# A minibinder against a cathelicidin-related peptide

The target was cathelicidin-related peptide Oh-Cath-like isoform X1, from Elasmobranchii, the sharks and rays.

Target sequence, possibly one domain of the protein: MRSWLTALVCIGAVAVGKGSPVQRTPTSTDALLAAIYKYNAGSGQLNLFKLMATYCIAIKQMPQGKEYEIGFSLKQTVCTKGMEDVMQDCEYMDNGTILICNSVITIRFNVPVPTKITVNCSPQD

Starting minibinder, 64 residues: DDMSDLLNSLVKKHGKISIDVRPGKDPNIYYLTVRRADGKVIALITVRRDGDETTIIFLNPELQ

Co-folded model of the target and the binder:
Amino acid sequence: MRSWLTALVCIGAVAVGKGSPVQRTPTSTDALLAAIYKYNAGSGQLNLFKLMATYCIAIKQMPQGKEYEIGFSLKQTVCTKGMEDVMQDCEYMDNGTILICNSVITIRFNVPVPTKITVNCSPQD
Amino acid sequence: DDMSDLLNSLVKKHGKISIDVRPGKDPNIYYLTVRRADGKVIALITVRRDGDETTIIFLNPELQ
């Protein structure tokens, strides 16, 4: 039966042609970016760390909000603190430090920012 | 929504994707396998409903 293949092609075409929904603040992408920002702000390290890979995203949707648990890695960039607004353009540092991270992010729908963010990162090497 | 955002991110990174949906032994659980065009698995998704809570677990195989 080939009907499910046709549906999957349509899903792919819609995804390519549409882009992300605008101003959907409580998404896993928003949660992950908030966690990364918090890590960099509190790390004490000179260089900024940029997302390298996402391993796991657990999302619990509740009537009053969402809770994300995200496993991801960061890699040291050539950019330093103060350059957060251009971090997406920062190159990874050759032989830069790689961090393996876990974060829990709690969002309440009546609050415009996460109510709780925990970030724990450890060096890979 | 979160599922749409996650799937769009995969399409942006890998191009066209296919999704295989299988129910679990528990009828409140579904498993999704996401593949890129060459057949490589790029994500495993579990959806579980527990009353008015919905849990989505998105596993992305280790990337280089």

The site centred on a target strand running from Met52 to Met62. The binder's fourth strand paired with it through backbone hydrogen bonds, while its first helix reached target Thr27, Ser28, Lys66 and Tyr68. All structures and changes in binding were computed, and none was checked by experiment.

Each design was made from the best one so far, called the parent, and compared with it. Swaps always refer to binder residues.

## The first helix and the paired strand

D2L with D5E sharply reduced predicted binding. In the parent's helix, Asp2 formed a salt bridge with target Lys66, hydrogen-bonded to Tyr68 and the Ser28 backbone, and lay against Ile59, while binder Asp5 touched target Thr27. The variant could not be placed reliably on the target. Leucine offers neither charge nor side-chain hydrogen bonds, a plausible cause, although the longer glutamate may also have mattered.

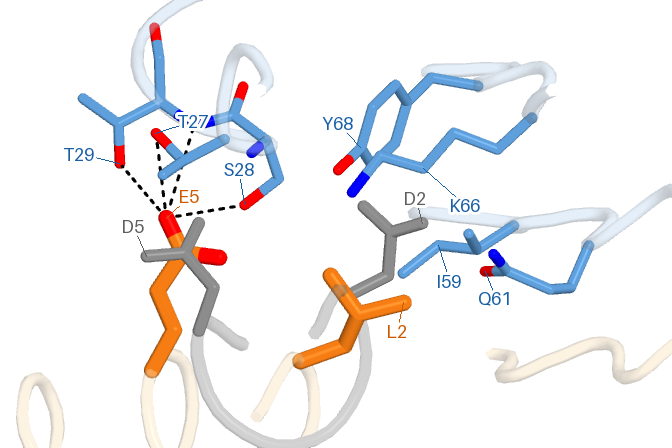
D2L and D5E, with old side chains in gray, new ones in orange, and target residues including Thr27, Lys66 and Tyr68 in blue. The close-ups each come from a single predicted structure, whose polar contacts are dashed; the description keeps to bonds found in a majority of the models.

K25D with T54I left predicted binding essentially unchanged, and the parent stayed. Binder loop position 25 had no lasting target contact with either side chain. Strand position 54 kept its backbone hydrogen bond to target Gln61, a bond that needs no threonine hydroxyl. The binder shifted, its Leu63 meeting target Ala53 and Thr54 while its Ile56 lost packing against target Ile59.

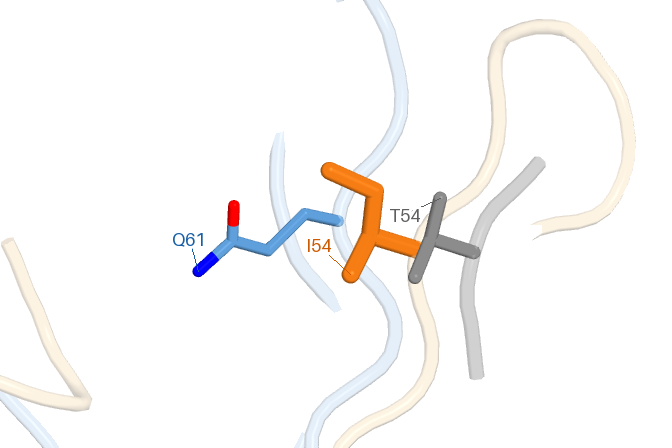
T54I beside target Gln61.

Predicted binding was reduced by I19W with E53W. Binder position 19, in the first strand, stayed out of the interface, and Trp53 touched target Lys60 and Met62 as the glutamate had. The binder moved, however, and its Asp2 lost the bond to the target Ser28 backbone. Removing a negative charge near a lysine may have added to the cost.

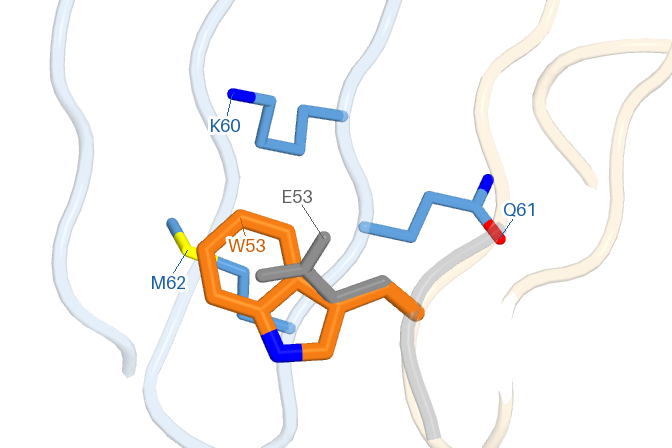
E53W near target Lys60, Gln61 and Met62, with the old binder overlaid on the new pose.

D2Q with I56V greatly reduced predicted binding. No dependable complex emerged. Glutamine can hydrogen-bond but cannot replace the salt bridge to target Lys66, and valine shortens the strand side chain that had rested on target Ile59. Either loss could have been responsible.

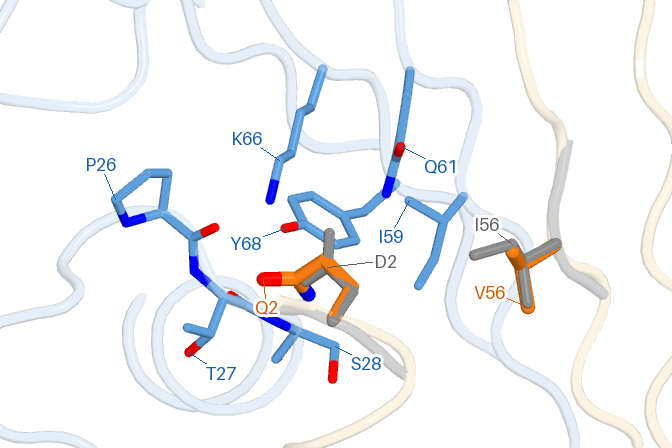
D2Q and I56V overlaid on the parent's pose, near target Ile59, Lys66 and Tyr68.

Combining D2Y with F58L also brought a large reduction in predicted binding. Tyrosine put a bulky, neutral ring in place of the helix's small acid, and leucine removed the strand's aromatic ring from beside target Ile57. With the binder's placement uncertain, the contacts could not separate these effects.

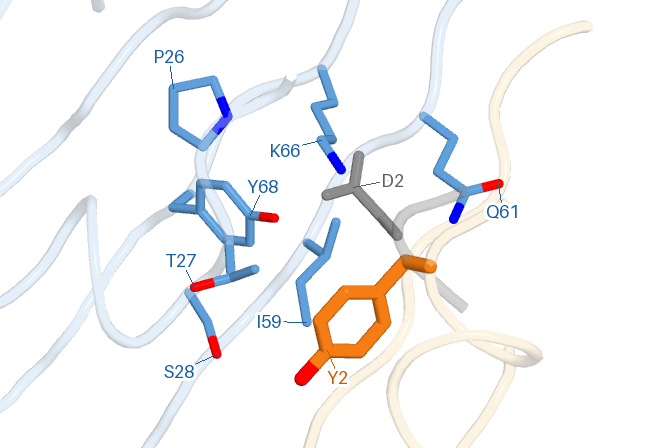
D2Y among target Ser28, Ile59, Lys66 and Tyr68.

With D2E and F58Y, predicted binding was again much reduced, and the model gave no trustworthy arrangement. Glutamate kept the charge that had paired with target Lys66 but carried it one carbon farther out. Tyrosine added a hydroxyl to the ring that had contacted target Ile57.

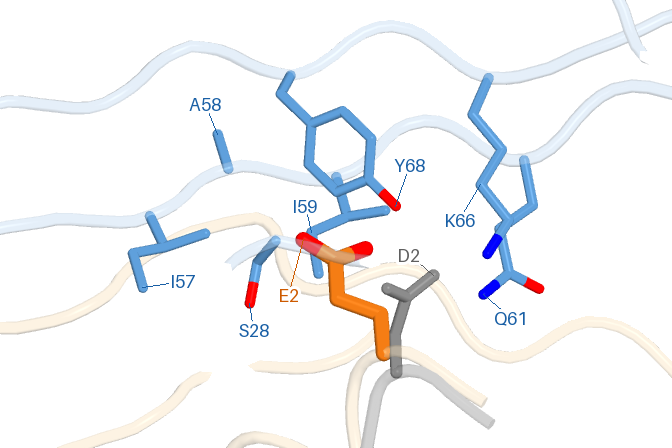
D2E overlaid on the parent's pose, near target Ser28, Lys66 and Tyr68.

F58Y alone strongly reduced predicted binding. One added hydroxyl was enough to leave the complex unresolved, perhaps because a polar group fitted poorly against the hydrophobic target Ile57. The previous design's result therefore could not be pinned on D2E.

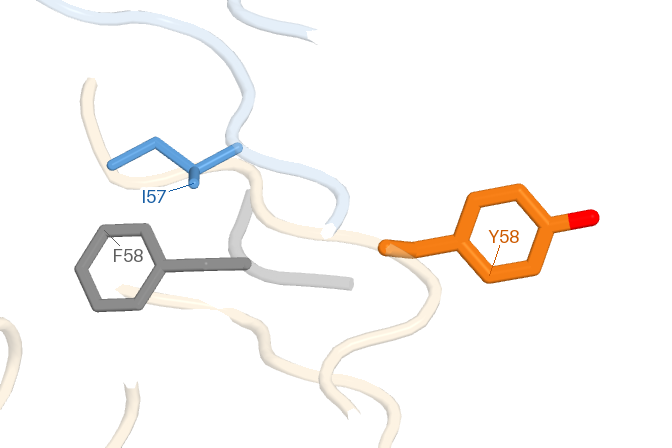
F58Y overlaid on the parent's pose, beside target Ile57.

D2Y with S4Y reduced predicted binding steeply. Binder Ser4 had made no stable target contact, and the variant had no clear docking position. Losing the polar contacts of binder Asp2 was the simplest explanation, though a second large ring on the helix may have contributed.

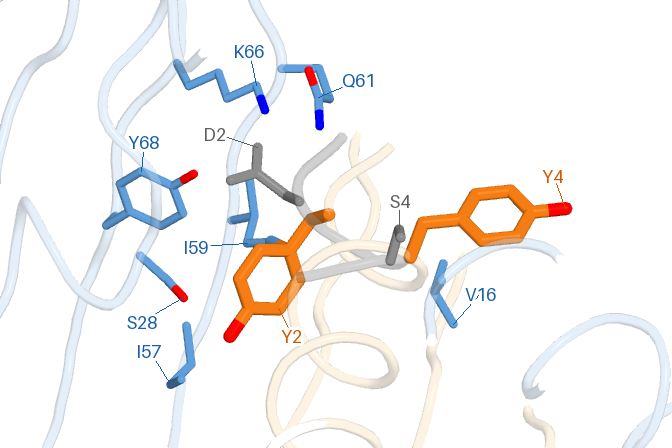
D2Y and S4Y with target residues including Val16, Lys66 and Tyr68.

A large reduction in predicted binding followed D5T with E62I. Binder Asp5 had touched target Thr27, whereas Glu62, in a binder loop, had no regular partner. The new complex was too uncertain to interpret, but threonine removes a charge and, being branched near the backbone, tends to suit helices poorly.

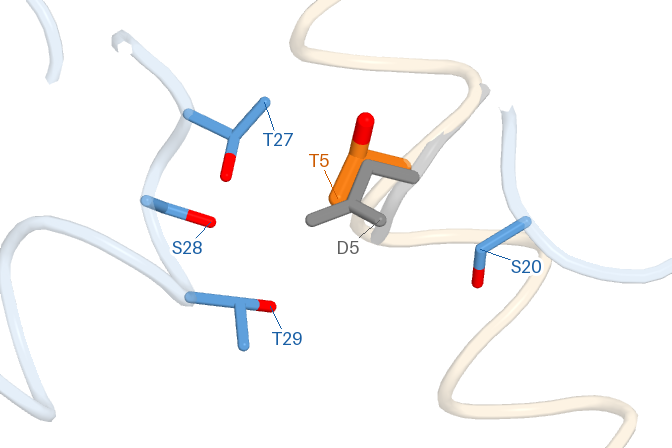
D5T overlaid on the parent's pose, near target Thr27, Ser28 and Thr29.

## The terminal loop and the strand's side chains

S18G with L63P improved predicted binding, and this design became the parent. Binder position 18, in the first strand, made no lasting target contact before or after. In the terminal loop, Leu63 had also lacked a partner, but Pro63 settled against target Tyr55 as the binder shifted. Proline rings often stack well on aromatic rings, which may explain the gain, although neither swap was tested alone.

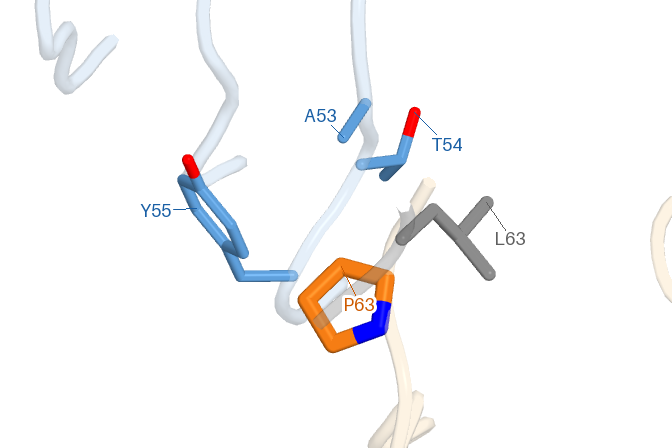
L63P beside target Ala53, Thr54 and Tyr55.

T54H with I56W greatly reduced predicted binding. These binder positions had made backbone hydrogen bonds to target Gln61 and Ile59, respectively, and the variant could not be docked with confidence. Position 54 had tolerated isoleucine, so crowding by tryptophan at 56 was a reasonable suspicion, without clearing the histidine.

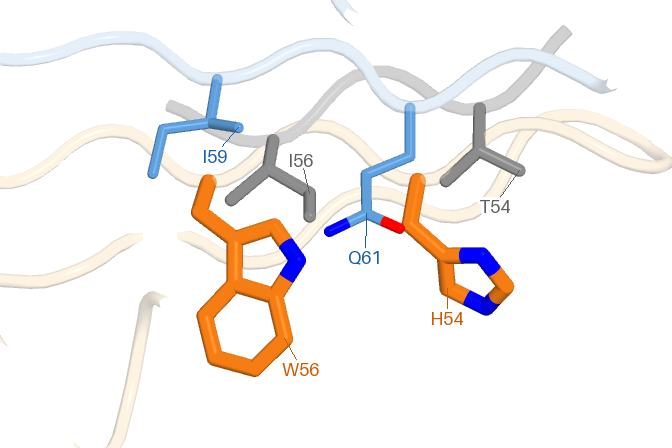
T54H and I56W opposite target Ile59 and Gln61.

Predicted binding was heavily reduced by D2Y with P63V. The swaps removed both the acid that paired with target Lys66 and the proline that rested on target Tyr55, and no reliable placement remained.

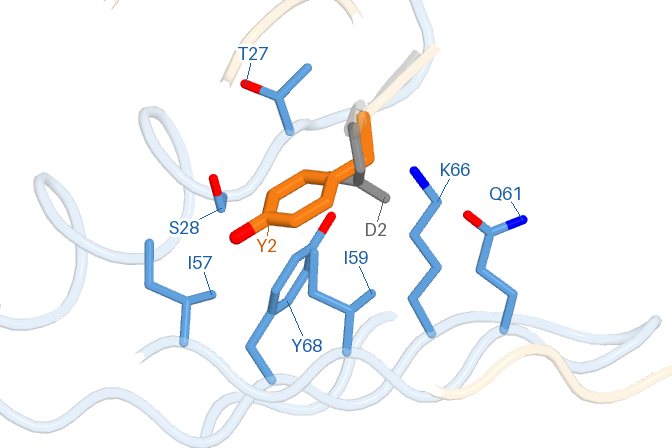
D2Y overlaid on the parent's pose, near target Ile59, Lys66 and Tyr68.

K25D with F58L improved predicted binding, and both swaps were carried forward. Binder position 25 still had no partner. Leu58 kept the backbone bond to target Ile57 but gave up the ring's packing, while binder Leu6 now reached target Ile57 and Ile59. The smaller side chain may have let the helix close in. Binder Asp2 traded its bond to target Ser28 for one to Gln61 and lost packing against Tyr68, and binder Leu59 loosened from target Cys56. This result suggested that D2Y had been the liability in the earlier pairing with F58L, though the parent differed.

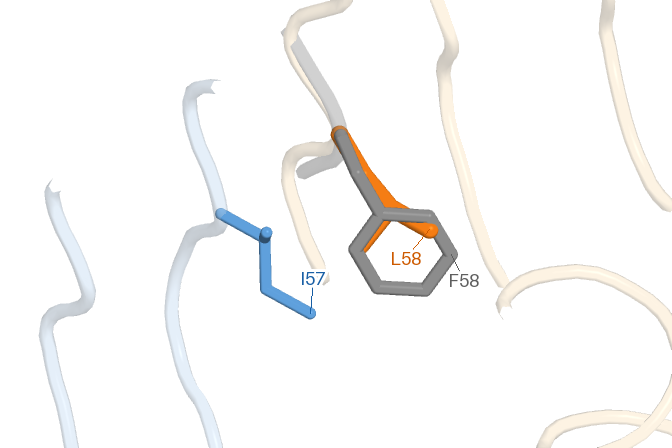
F58L beside target Ile57.

P23M with I57W reduced predicted binding. Binder position 23, in the first strand, remained outside the interface, and Trp57 contacted target Ala58 just as isoleucine had. The extra bulk won no new partner, and binder Asp5 lost a hydrogen bond that the parent made to target Thr29.

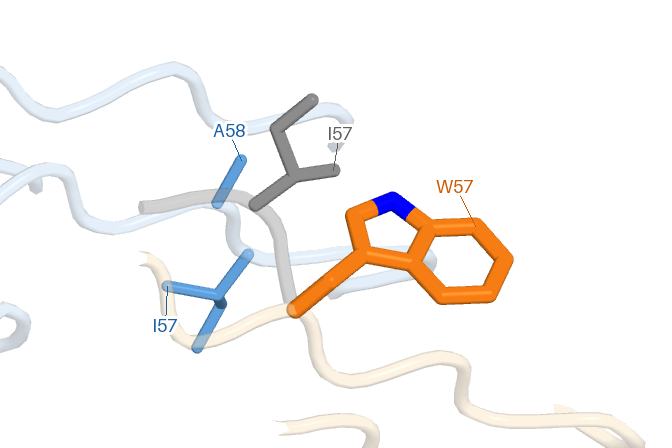
I57W near target Ile57 and Ala58.

## Along the helix, strand and adjoining loop

Predicted binding improved with S9N and Y30T, giving a new parent. On the binder's helix, Ser9 had only grazed target Thr29, whereas Asn9 hydrogen-bonded to it, plausibly because the amide reaches farther. Binder position 30, in the second strand, made no steady contact either way, though an effect through the fold remained possible.

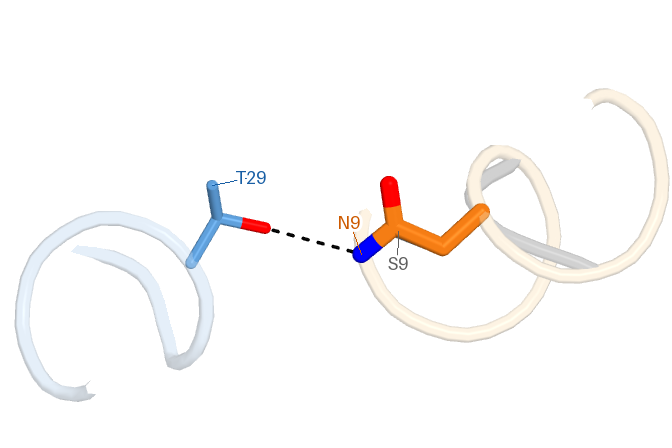
S9N beside target Thr29, with the old binder overlaid on the new pose.

L58F with L59S sharply reduced predicted binding. The restored ring lay against target Ile57 again, the binder shifted, and its Leu6 lost target Ile57 and Ile59. Binder Asp2 and Ile56 returned to their earlier contacts. This fitted the idea that phenylalanine held the helix away. Binder Ser59 brushed target Tyr55 and Cys56 as lightly as leucine had, but losing a hydrophobic strand residue may also have hurt.

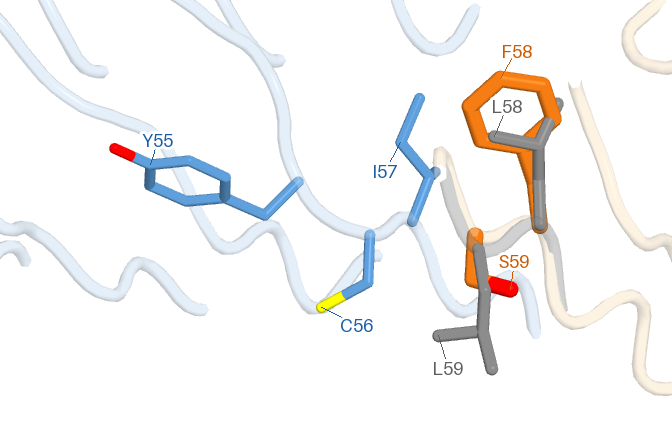
L58F and L59S near target Tyr55, Cys56 and Ile57, with the old binder overlaid on the new pose.

E53V with L58V reduced predicted binding. Both valines gained packing, at 53 against target Lys60 as well as Met62, and at 58 against target Ile57. Meanwhile, binder Asp2 regained contacts with target Ser28 and Tyr68 but lost its Gln61 bond and Lys66 packing, and binder Asp5 switched a hydrogen bond from target Ser28 to Thr27. The rearranged polar contacts, or the lost charge at 53, may have outweighed the added packing.

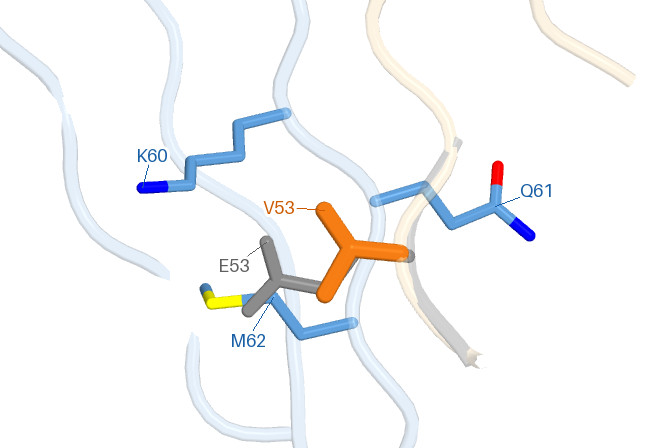
E53V near target Lys60, Gln61 and Met62, with the old binder overlaid on the new pose.

P61L improved predicted binding and was kept. Neither residue at this binder loop position touched the target consistently, so the contacts did not explain the gain. Removing proline's backbone constraint may have let the loop relax.

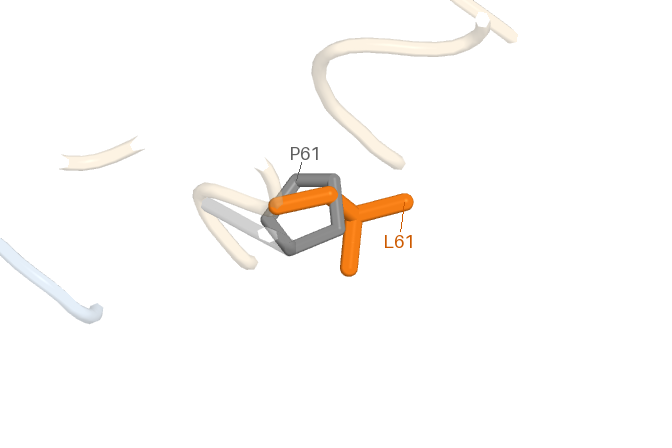
P61L, with no target residue near enough to be drawn.

## The whole interface

The best design carried S9N, S18G, K25D, Y30T, F58L, P61L and L63P. Its predicted binding was greatly improved over the start, and its interface was modelled with confidence.

Final sequence: DDMSDLLNNLVKKHGKIGIDVRPGDDPNITYLTVRRADGKVIALITVRRDGDETTIILLNLEPQ

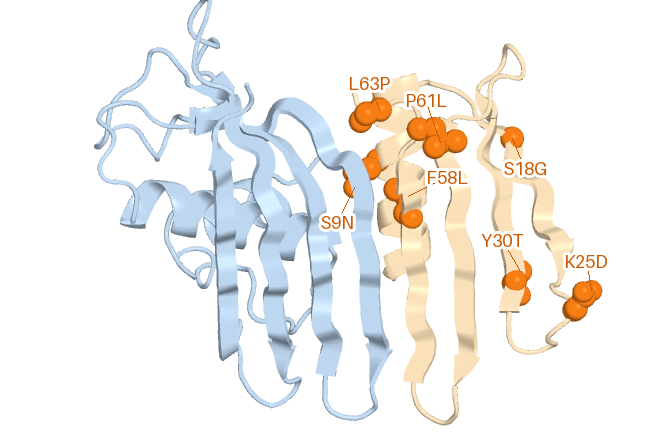
The final complex, with the target in pale blue, the binder in pale orange and side chains that differ from the start as orange spheres.

The predictions favored a binder strand whose positions 54, 56, 58 and 60 paired with the backbone of target Gln61, Ile59, Ile57 and Tyr55. Medium aliphatic side chains suited its middle: isoleucine at 56 and 57, and leucine at 58, which seemed to leave room for binder Leu6 against the target's isoleucines. At either end, binder Glu53 lay against target Met62 and binder Pro63 against target Tyr55, while leucine was preferred to proline at 61.

On the helix, the predictions favored short polar side chains: Asp2 for target Lys66, Gln61 and Tyr68, Asp5 for target Thr27 to Thr29, and Asn9 for target Thr29. The clearest thing to avoid was tyrosine at binder position 58. Paired swaps also argued, less directly, against replacing Asp2, Asp5 or Glu53, and against putting tryptophan along the binder's pairing strand.